# Editing an antibody against a bacterial methyltransferase

Target methyltransferase (residues written without a prefix): MFRRVWDWLAPGGDFVFSCEHPVFTAEGSQEWYPGPGGAPLHWPVDRYFTEGRRTARFLGCDVVKYHHTLTTYVQTLLETGFVLKALVEPKPDPRLMDVPGMADELRRPMMLLLSAHKPE

Starting antibody Fv (heavy chain H:, light chain L:, each numbered sequentially): VH: EVQLVESGGGLVQPGGSLRLSCAASGFTLRNYIMHWVRQAPGKGLEWVASILSGSFYMSYADSVKGRFTISADTSKNTAYLQMNSLRAEDTAVYYCARDDHEHGGEGIFTGSMAYWGQGTLVTVSS VL: DIQMTQSPSSLSASVGDRVTITCRASQSVSSNLAWYQQKPGKAPKLLIYSFNNLQSGVPSRFSGSRSGTDFTLTISSLQPEDFATYYCQQFDIVTMTYTFGQGTKVEIK

Folding the sequences together gives this model.
């Protein structure tokens, strides 16, 4: 909760909030929509404005995750009193494109980073 | 208790290759950013590479880009640094370090490295 | 490309002295700056994160501050266990890169 960070962060300080990207979490399975032969065709985005619980498959187990919209993250930060300093959607270094699977990471964002500043 | 144990260092000739391991315990490696930081004898700290384990998100210092590859095996709770085309200037103690905040969901981090291993020495000598 | 320049590179001090170490960024940066202590033969130890937040278990004689692009580590009353080398480290969220300063060695006078 951003209110808790507000209370411990000294005035003038910065922090980074990280989360899984709303594009990554919206549908919930966290799997590519399969094309012919099982190849990754598209990353599904569905139920985007239905915030809340999702179930994803990880290492053979169901994992509970949560989905929030970009608006919820950014507006909650702002309404707490923080100044947004940066919004970053991390992407692979283009020089590493020959690593297996790396090209697919350019097809949708996985993470969202928000840099926030507590005013003096 | 969080512990990081590096291994795989040793003597190697220029142009050679070496793979370092960082065995993690007391936490699930998948949920954190892992780092490699090196220190040449008598010199300062130099960041080498970082990975969010279980993803393809990786970053590298310019000095090692294209030669070094960071990776992780979450089933073994271990991070790796594959070092190719080694040069004399790569001689250093290599530390494994962990970020201060979890990334598996919503997290707060400050870009600091709260936990460190004891390091493993890599010597690149003709 | 952000460069972090520490000053001084070394200093001599006595127990009880106030010690100040500065880390200057080459351009405007966030407050995502950490300070580390390293003793010979040991791994670095985190002291300060987010420029002025004290890591758990670190004595209150350590403090951090910022003025513009200058970040400062202060030891209010130097103790025998504080003779070590100190590093600053910046995280650049835009490039997702980490940069250490060159280090400051604090020695017994």
């Amino acid at each position: 909760m951003f209110r808790r960070v507000w209370d411990w962060l000294a005035p003038g300080g910065d922090f980074v909030f990280s989360c899984e990207h709303p594009v990554f979490t919206a549908e919930g399975s966290q799997e590519w929509y399969p094309g012919p032969g099982g190849a990754p065709l598209h990353w599904p985005v569905d139920r985007y404005f239905t915030e809340g619980r999702r179930t994803a498959r990880f290492l053979g187990c169901d994992v509970v995750k949560y989905h929030h919209t970009l608006t919820t993250y950014v507006q909650t930060l702002l309404e707490t009193g923080f100044v947004l300093k940066a919004l970053v959607e991390p992407k692979p270094d283009p020089r590493l494109m020959d690593v297996p699977g790396m090209a697919d990471e350019l097809r949708r964002p996985m993470m969202l980073l928000l840099s926030a500043h507590k005013p003096e | 208790e969080v512990q990081l144990v590096e291994s795989g260092g040793g003597l190697v000739q220029p142009g050679g290759s070496l793979r370092l391991s960082c065995a993690a315990s007391g936490f699930t490696l998948r949920n954190y950013i892992m780092h490699w930081v090196r220190q040449a004898p008598g010199k300062g700290l130099e960041w080498v590479a970082s990975i969010l384990s279980g993803s393809f998100y990786m970053s590298y210092a310019d000095s090692v880009k294209g030669r070094f590859t960071i990776s992780a095996d979450t089933s073994k709770n271990t991070a790796y640094l594959q070092m190719n085309s080694l040069r004399a200037e790569d001689t250093a103690v290599y530390y494994c370090a962990r970020d201060d905040h979890e990334h598996g969901g919503e997290g707060i981090f400050t870009g600091s490295m709260a936990y460190w291993g004891q390091g493993t020495l890599v010597t690149v000598s003709s | 490309d952000i460069q972090m320049t520490q000053s001084p590179s070394s200093l001599s001090a006595s127990v009880g002295d106030r010690v100040t170490i500065t880390c200057r960024a080459s351009q405007s940066v966030s407050s995502n700056l950490a300070w580390y202590q390293q003793k010979p033969g040991k791994a670095p130890k985190l002291l300060i994160y987010s420029f002025n937040n004290l890591q758990s278990g670190v004595p209150s004689r350590f403090s951090g501050s910022r003025s513009g692009t200058d970040f400062t580590l202060t030891i209010s009353s130097l103790q025998p266990e504080d003779f070590a080398t100190y590093y600053c480290q910046q995280f650049d969220i835009v490039t997702m890169t980490y940069t250490f300063g060159q280090g400051t060695k604090v020695e017994i006078k």

All structures and changes in binding described here are predictions, not measurements.

## Round 1

Q: What follows from H:Y57M in CDR-H2 and L:S31F in CDR-L1?

A: The pair is predicted to be neutral. Methionine keeps the tyrosine's contact with P90 and trades K91 for M111. Phenylalanine lacks serine's hydroxyl and loses the hydrogen bond to the G12 backbone, but reaches H117. These exchanges may cancel, and the starting design remains the current lead.

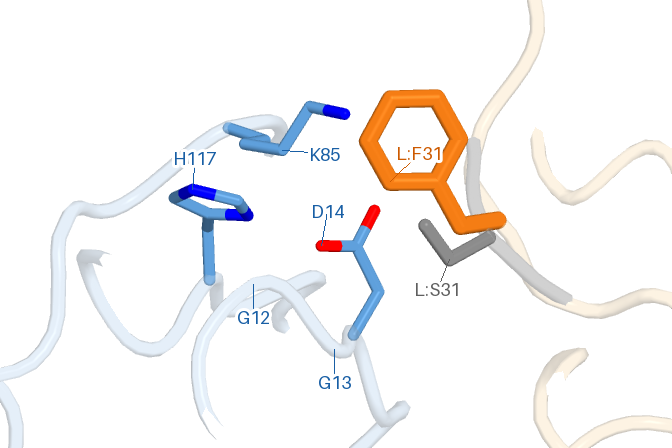
L:S31F near G12, D14 and H117, with the old side chain gray, the new one orange and target residues blue. Throughout, dashed lines are the polar contacts of just the one model drawn; the description keeps to bonds found in a majority of the models.

## Round 2

Q: How do H:R30H in CDR-H1 and L:N53I in CDR-L2 fare?

A: They rank level with the current lead and are not kept. Histidine still rests on F58 and removes a positive charge near K65, while isoleucine packs against W8, which asparagine only grazed. Both look chemically favorable, but the loss of a hydrogen bond from L:S50 to the D14 backbone may offset them.

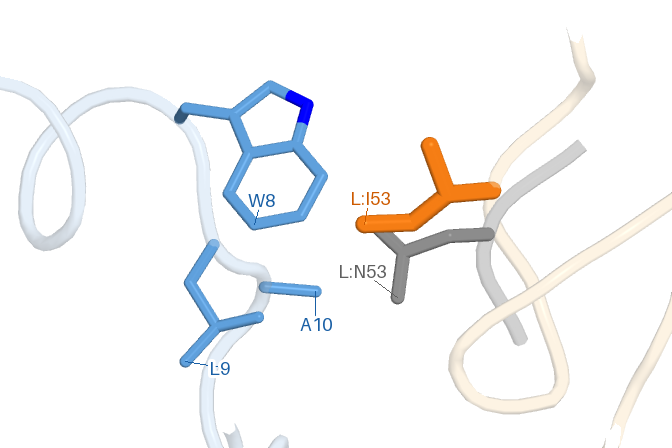
L:N53I beside W8, L9 and A10.

## Round 3

Q: What happens with L:N32L in CDR-L1 and L:N52L in CDR-L2?

A: The predicted effect is neutral, so neither is retained. H:L32's hydrophobic side chain settles against V16, where asparagine made only glancing contact. L:L52 merely brushes A10. Nearby contacts with G12 disappear, perhaps cancelling the added packing.

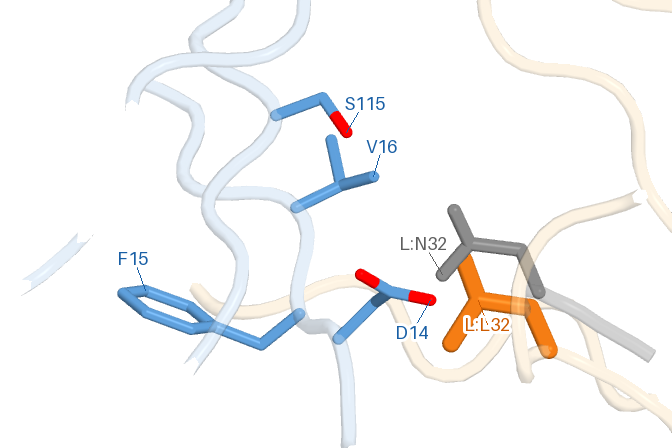
L:N32L near D14, F15, V16 and S115.

## Round 4

Q: What comes of H:F109V in CDR-H3 with L:S30N in CDR-L1?

A: These edits are predicted to be harmless but no help, and the current lead stands. Valine loses the ring's contact with S18 yet preserves both the packing and the backbone hydrogen bond with V16. That suggests the main chain matters more here than a large side chain. L:N30, like the serine, only skims the target.

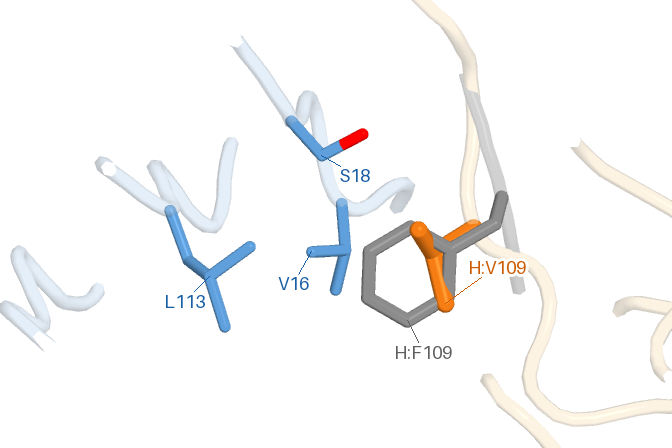
H:F109V beside V16, S18 and L113.

## Round 5

Q: How does the design respond to H:E102S in CDR-H3 and L:S31D in CDR-L1?

A: It ranks about the same, and both edits are dropped. Neither residue at H:102 holds a steady target contact. L:D31 keeps the backbone bond to D14 but loses the one to G12 and brings two negative charges together. H:E106 also lets go of Y73. The contacts do not explain why this costs so little.

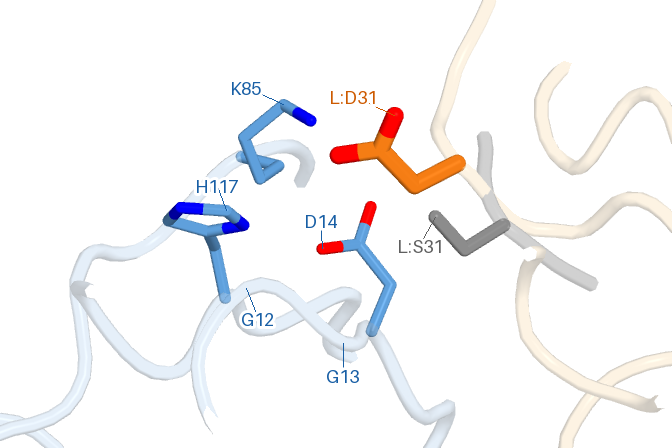
L:S31D near G12, G13 and D14.

## Round 6

Q: What is the effect of H:I108P in CDR-H3 and L:S50A in CDR-L2?

A: The design is predicted to bind worse and is set aside. Isoleucine lay against V5, W8, F15 and F17, whereas proline reaches only W8 and F15. The pose shifts, and the hydrogen bonds from H:G107 to S18 and H:E106 to Y73 break.

Alanine removes L:S50's bond to D14, but rounds 2 to 4 lose that bond without a penalty. The likelier cause is therefore proline, whose rigid ring may distort the loop where it meets the target strand.

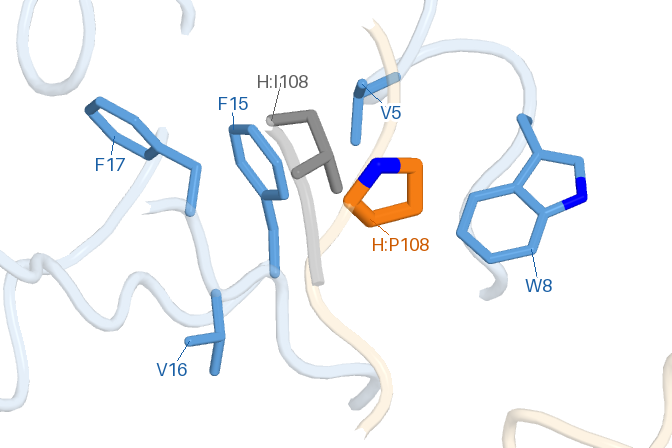
H:I108P among V5, W8, F15, V16 and F17.

## Round 7

Q: What do H:F56L and H:Y57F, both in CDR-H2, do?

A: Together they are predicted to be neutral and are not adopted. H:L56 stays on E105 but no longer reaches M102. H:F57 stays on P90 and loses K91. Apparently neither the ring at the first position nor the hydroxyl at the second is essential.

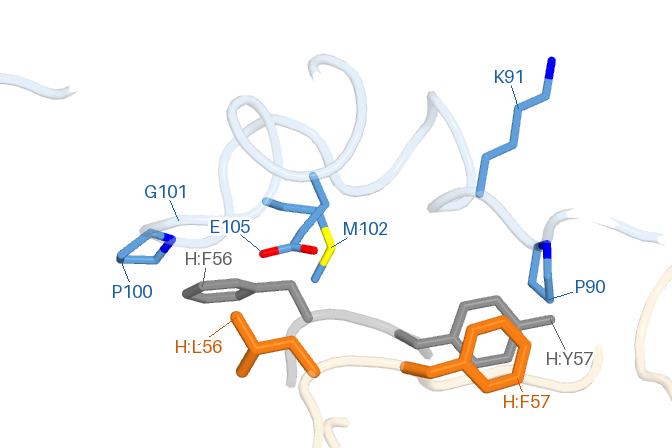
H:F56L and H:Y57F near P90, K91, M102 and E105.

## Round 8

Q: Where do H:F56H in CDR-H2 and L:I93W in CDR-L3 leave the design?

A: Its rank holds steady, so the current lead is unchanged. Histidine keeps M102 and gives up E105. Tryptophan covers V16, V88 and S115 as isoleucine did, exchanging L113 for A86. This mostly hydrophobic strand surface seems to accept extra bulk without rewarding it.

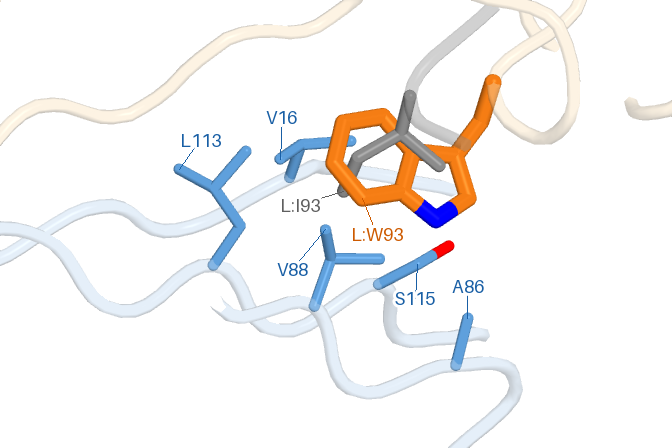
L:I93W against V16, A86, V88, L113 and S115.

## Round 9

Q: What results from H:S55Y in CDR-H2 with L:N32L in CDR-L1?

A: The pair is predicted to be beneficial, and this design becomes the current lead. Serine scarcely reached M110. Tyrosine packs against E20, M110 and M111 and hydrogen-bonds to E20, its ring suiting the methionines and its hydroxyl the acid.

L:L32 again rests on V16. Since that edit brings no gain in round 3, tyrosine probably contributes more, though it is not tested alone.

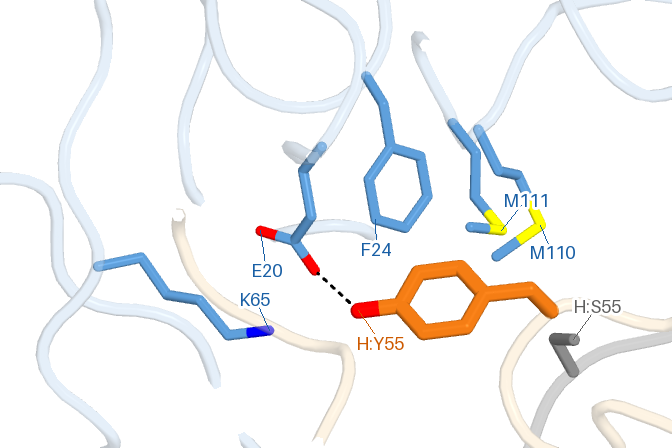
H:S55Y beside E20, M110 and M111.

## Round 10

Q: How do H:R30L in CDR-H1 and L:N53I in CDR-L2 compare with the current lead?

A: Predicted binding is about the same, and neither edit is kept. Leucine replaces arginine against F58, and isoleucine lies on W8, which asparagine already contacts in this design. As in round 2, a more hydrophobic residue beside W8 brings no evident advantage.

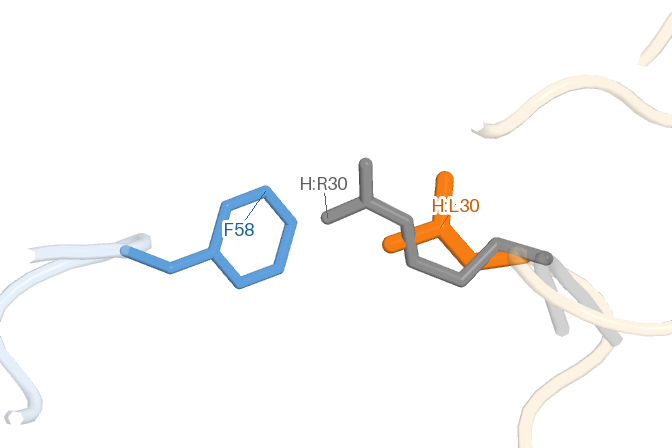
H:R30L next to F58.

## Round 11

Q: What happens when CDR-H2 receives H:L52E and H:F56Y?

A: The combination is predicted to be deleterious and is discarded. Leucine packed on M111, but glutamate finds no steady partner. H:H103 also loses M111 and its hydrogen bond to S18. H:Y56 retains E105 while exchanging M110 for M102.

Because H:56 tolerates other replacements, a charge beside the nonpolar M111 is the more plausible cause, although the edits are not separated.

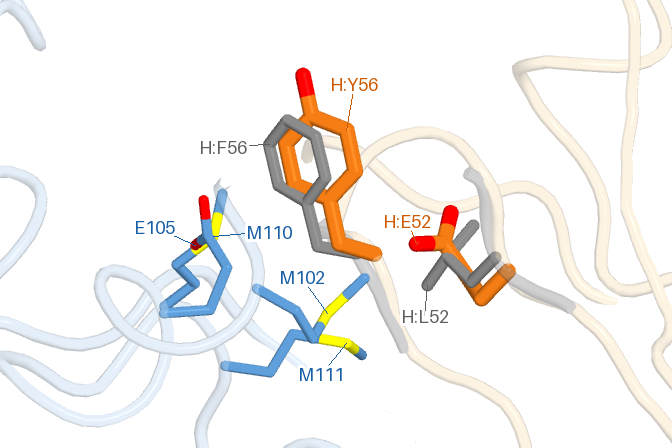
H:L52E and H:F56Y near M102, E105, M110 and M111.

## Round 12

Q: What comes of H:I108V in CDR-H3 and L:I93L in CDR-L3?

A: Both together are predicted to be harmless, with no gain to carry forward. Valine keeps F15 and trades V5 for M1, while leucine reproduces isoleucine's contacts with V16, V88, L113 and S115. These sites appear to accept similar aliphatic side chains interchangeably.

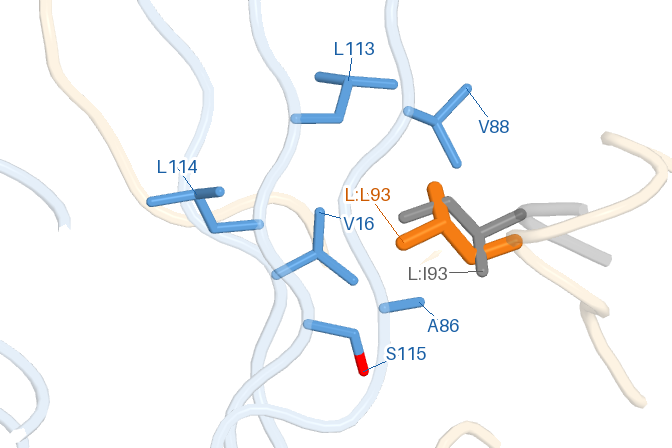
L:I93L against V16, V88, L113 and S115.

## Round 13

Q: How do H:G54K and H:Y57I, both in CDR-H2, fare?

A: The design ranks better and takes over as the current lead. Glycine only grazed M110, and lysine only grazes E20, with no salt bridge. Isoleucine preserves tyrosine's packing on P90. Between them, H:F56 gains a backbone hydrogen bond to D93, although H:Y55 packs less on E20.

The loop may sit more favorably, or lysine may feel a loose attraction to E20. Neither edit can be credited alone.

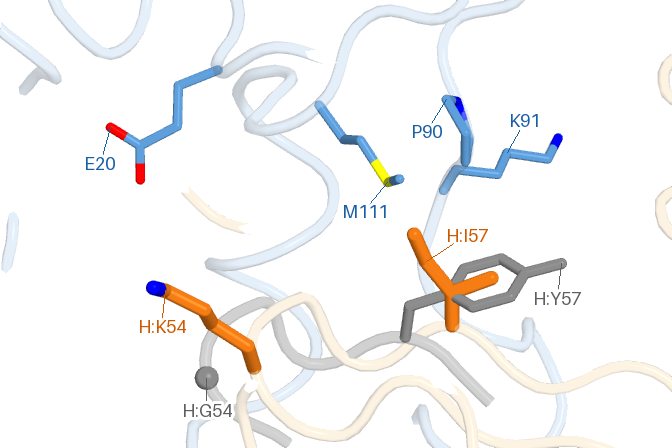
H:G54K and H:Y57I near E20, P90, K91 and M111.

## Round 14

Q: What follows from H:Y55R in CDR-H2 and L:S31R in CDR-L1?

A: These edits are predicted to be harmful, so the current lead stays. H:R55 keeps both methionine contacts and replaces tyrosine's hydrogen bond to E20 with a salt bridge. L:R31 still touches D14 but loses all of serine's hydrogen bonds to it. The L:R66 salt bridge with D14 and the H:F56 bond to D93 also vanish.

One new salt bridge seemingly cannot repay these losses, though either arginine could be responsible.

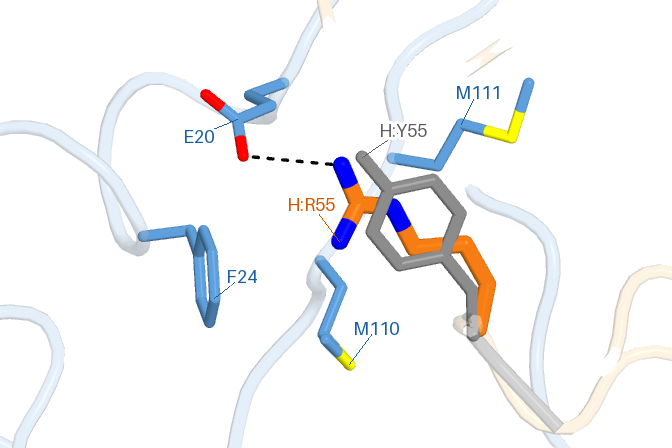
H:Y55R beside E20, F24, M110 and M111.

## Round 15

Q: What is the effect of H:H103Y and H:F109V, both in CDR-H3?

A: The design is predicted to bind better, and both edits join the current lead. Tyrosine gives up histidine's hydrogen bond to S18 and packs on both S18 and M111. H:H101 now bonds to S18, and H:Y55 packs against E20 again.

Valine preserves phenylalanine's contacts with V16. Its neutral showing in round 4 points toward tyrosine as the source of the gain, but the smaller valine may help make room.

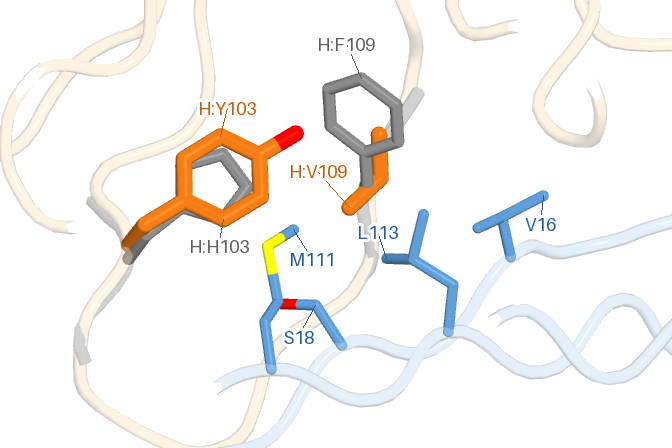
H:H103Y and H:F109V near V16, S18, M111 and L113.

## What the target wants

The best design carries H:G54K, H:S55Y, H:Y57I, H:H103Y, H:F109V and L:N32L. It ranks far better than the start, with a confidently predicted interface.

Final sequence: VH: EVQLVESGGGLVQPGGSLRLSCAASGFTLRNYIMHWVRQAPGKGLEWVASILSKYFIMSYADSVKGRFTISADTSKNTAYLQMNSLRAEDTAVYYCARDDHEYGGEGIVTGSMAYWGQGTLVTVSS VL: DIQMTQSPSSLSASVGDRVTITCRASQSVSSLLAWYQQKPGKAPKLLIYSFNNLQSGVPSRFSGSRSGTDFTLTISSLQPEDFATYYCQQFDIVTMTYTFGQGTKVEIK

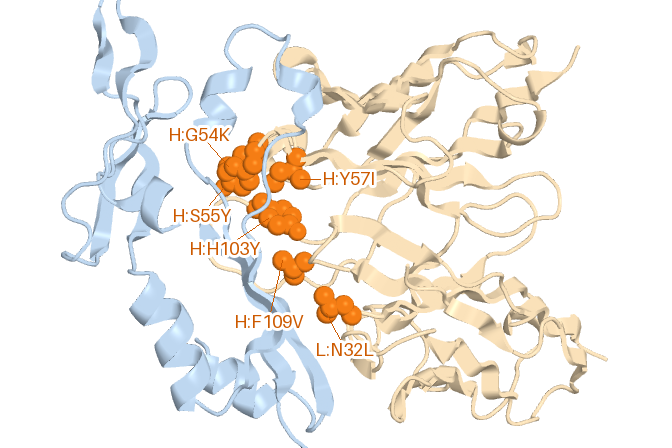
The final complex, with the target pale blue, the binder pale orange and the side chains that differ from the start as orange spheres.

The predictions favor a CDR-H3 that lies along the target's strand, with backbone hydrogen bonds from H:G107 to S18 and H:V109 to V16. An aliphatic residue suits H:108, and H:109 need not be aromatic. Hydrophobic side chains at L:32 and L:93 cover V16, with L:93 extending to V88 and L113.

The gains cluster around S18, E20, M110 and M111, where the predictions favor tyrosines at H:55 and H:103 alongside leucine at H:52. Lysine at H:54 and isoleucine at H:57 are favored as a pair. Serine at L:31 supplies hydrogen bonds to D14, although that position tolerates some replacements.

The predictions argue against proline at H:108, an acid at H:52, and arginines together at H:55 and L:31, with the caution that each comes from a paired edit. Extra hydrophobic contact near W8 or extra bulk at L:93 brings no predicted gain.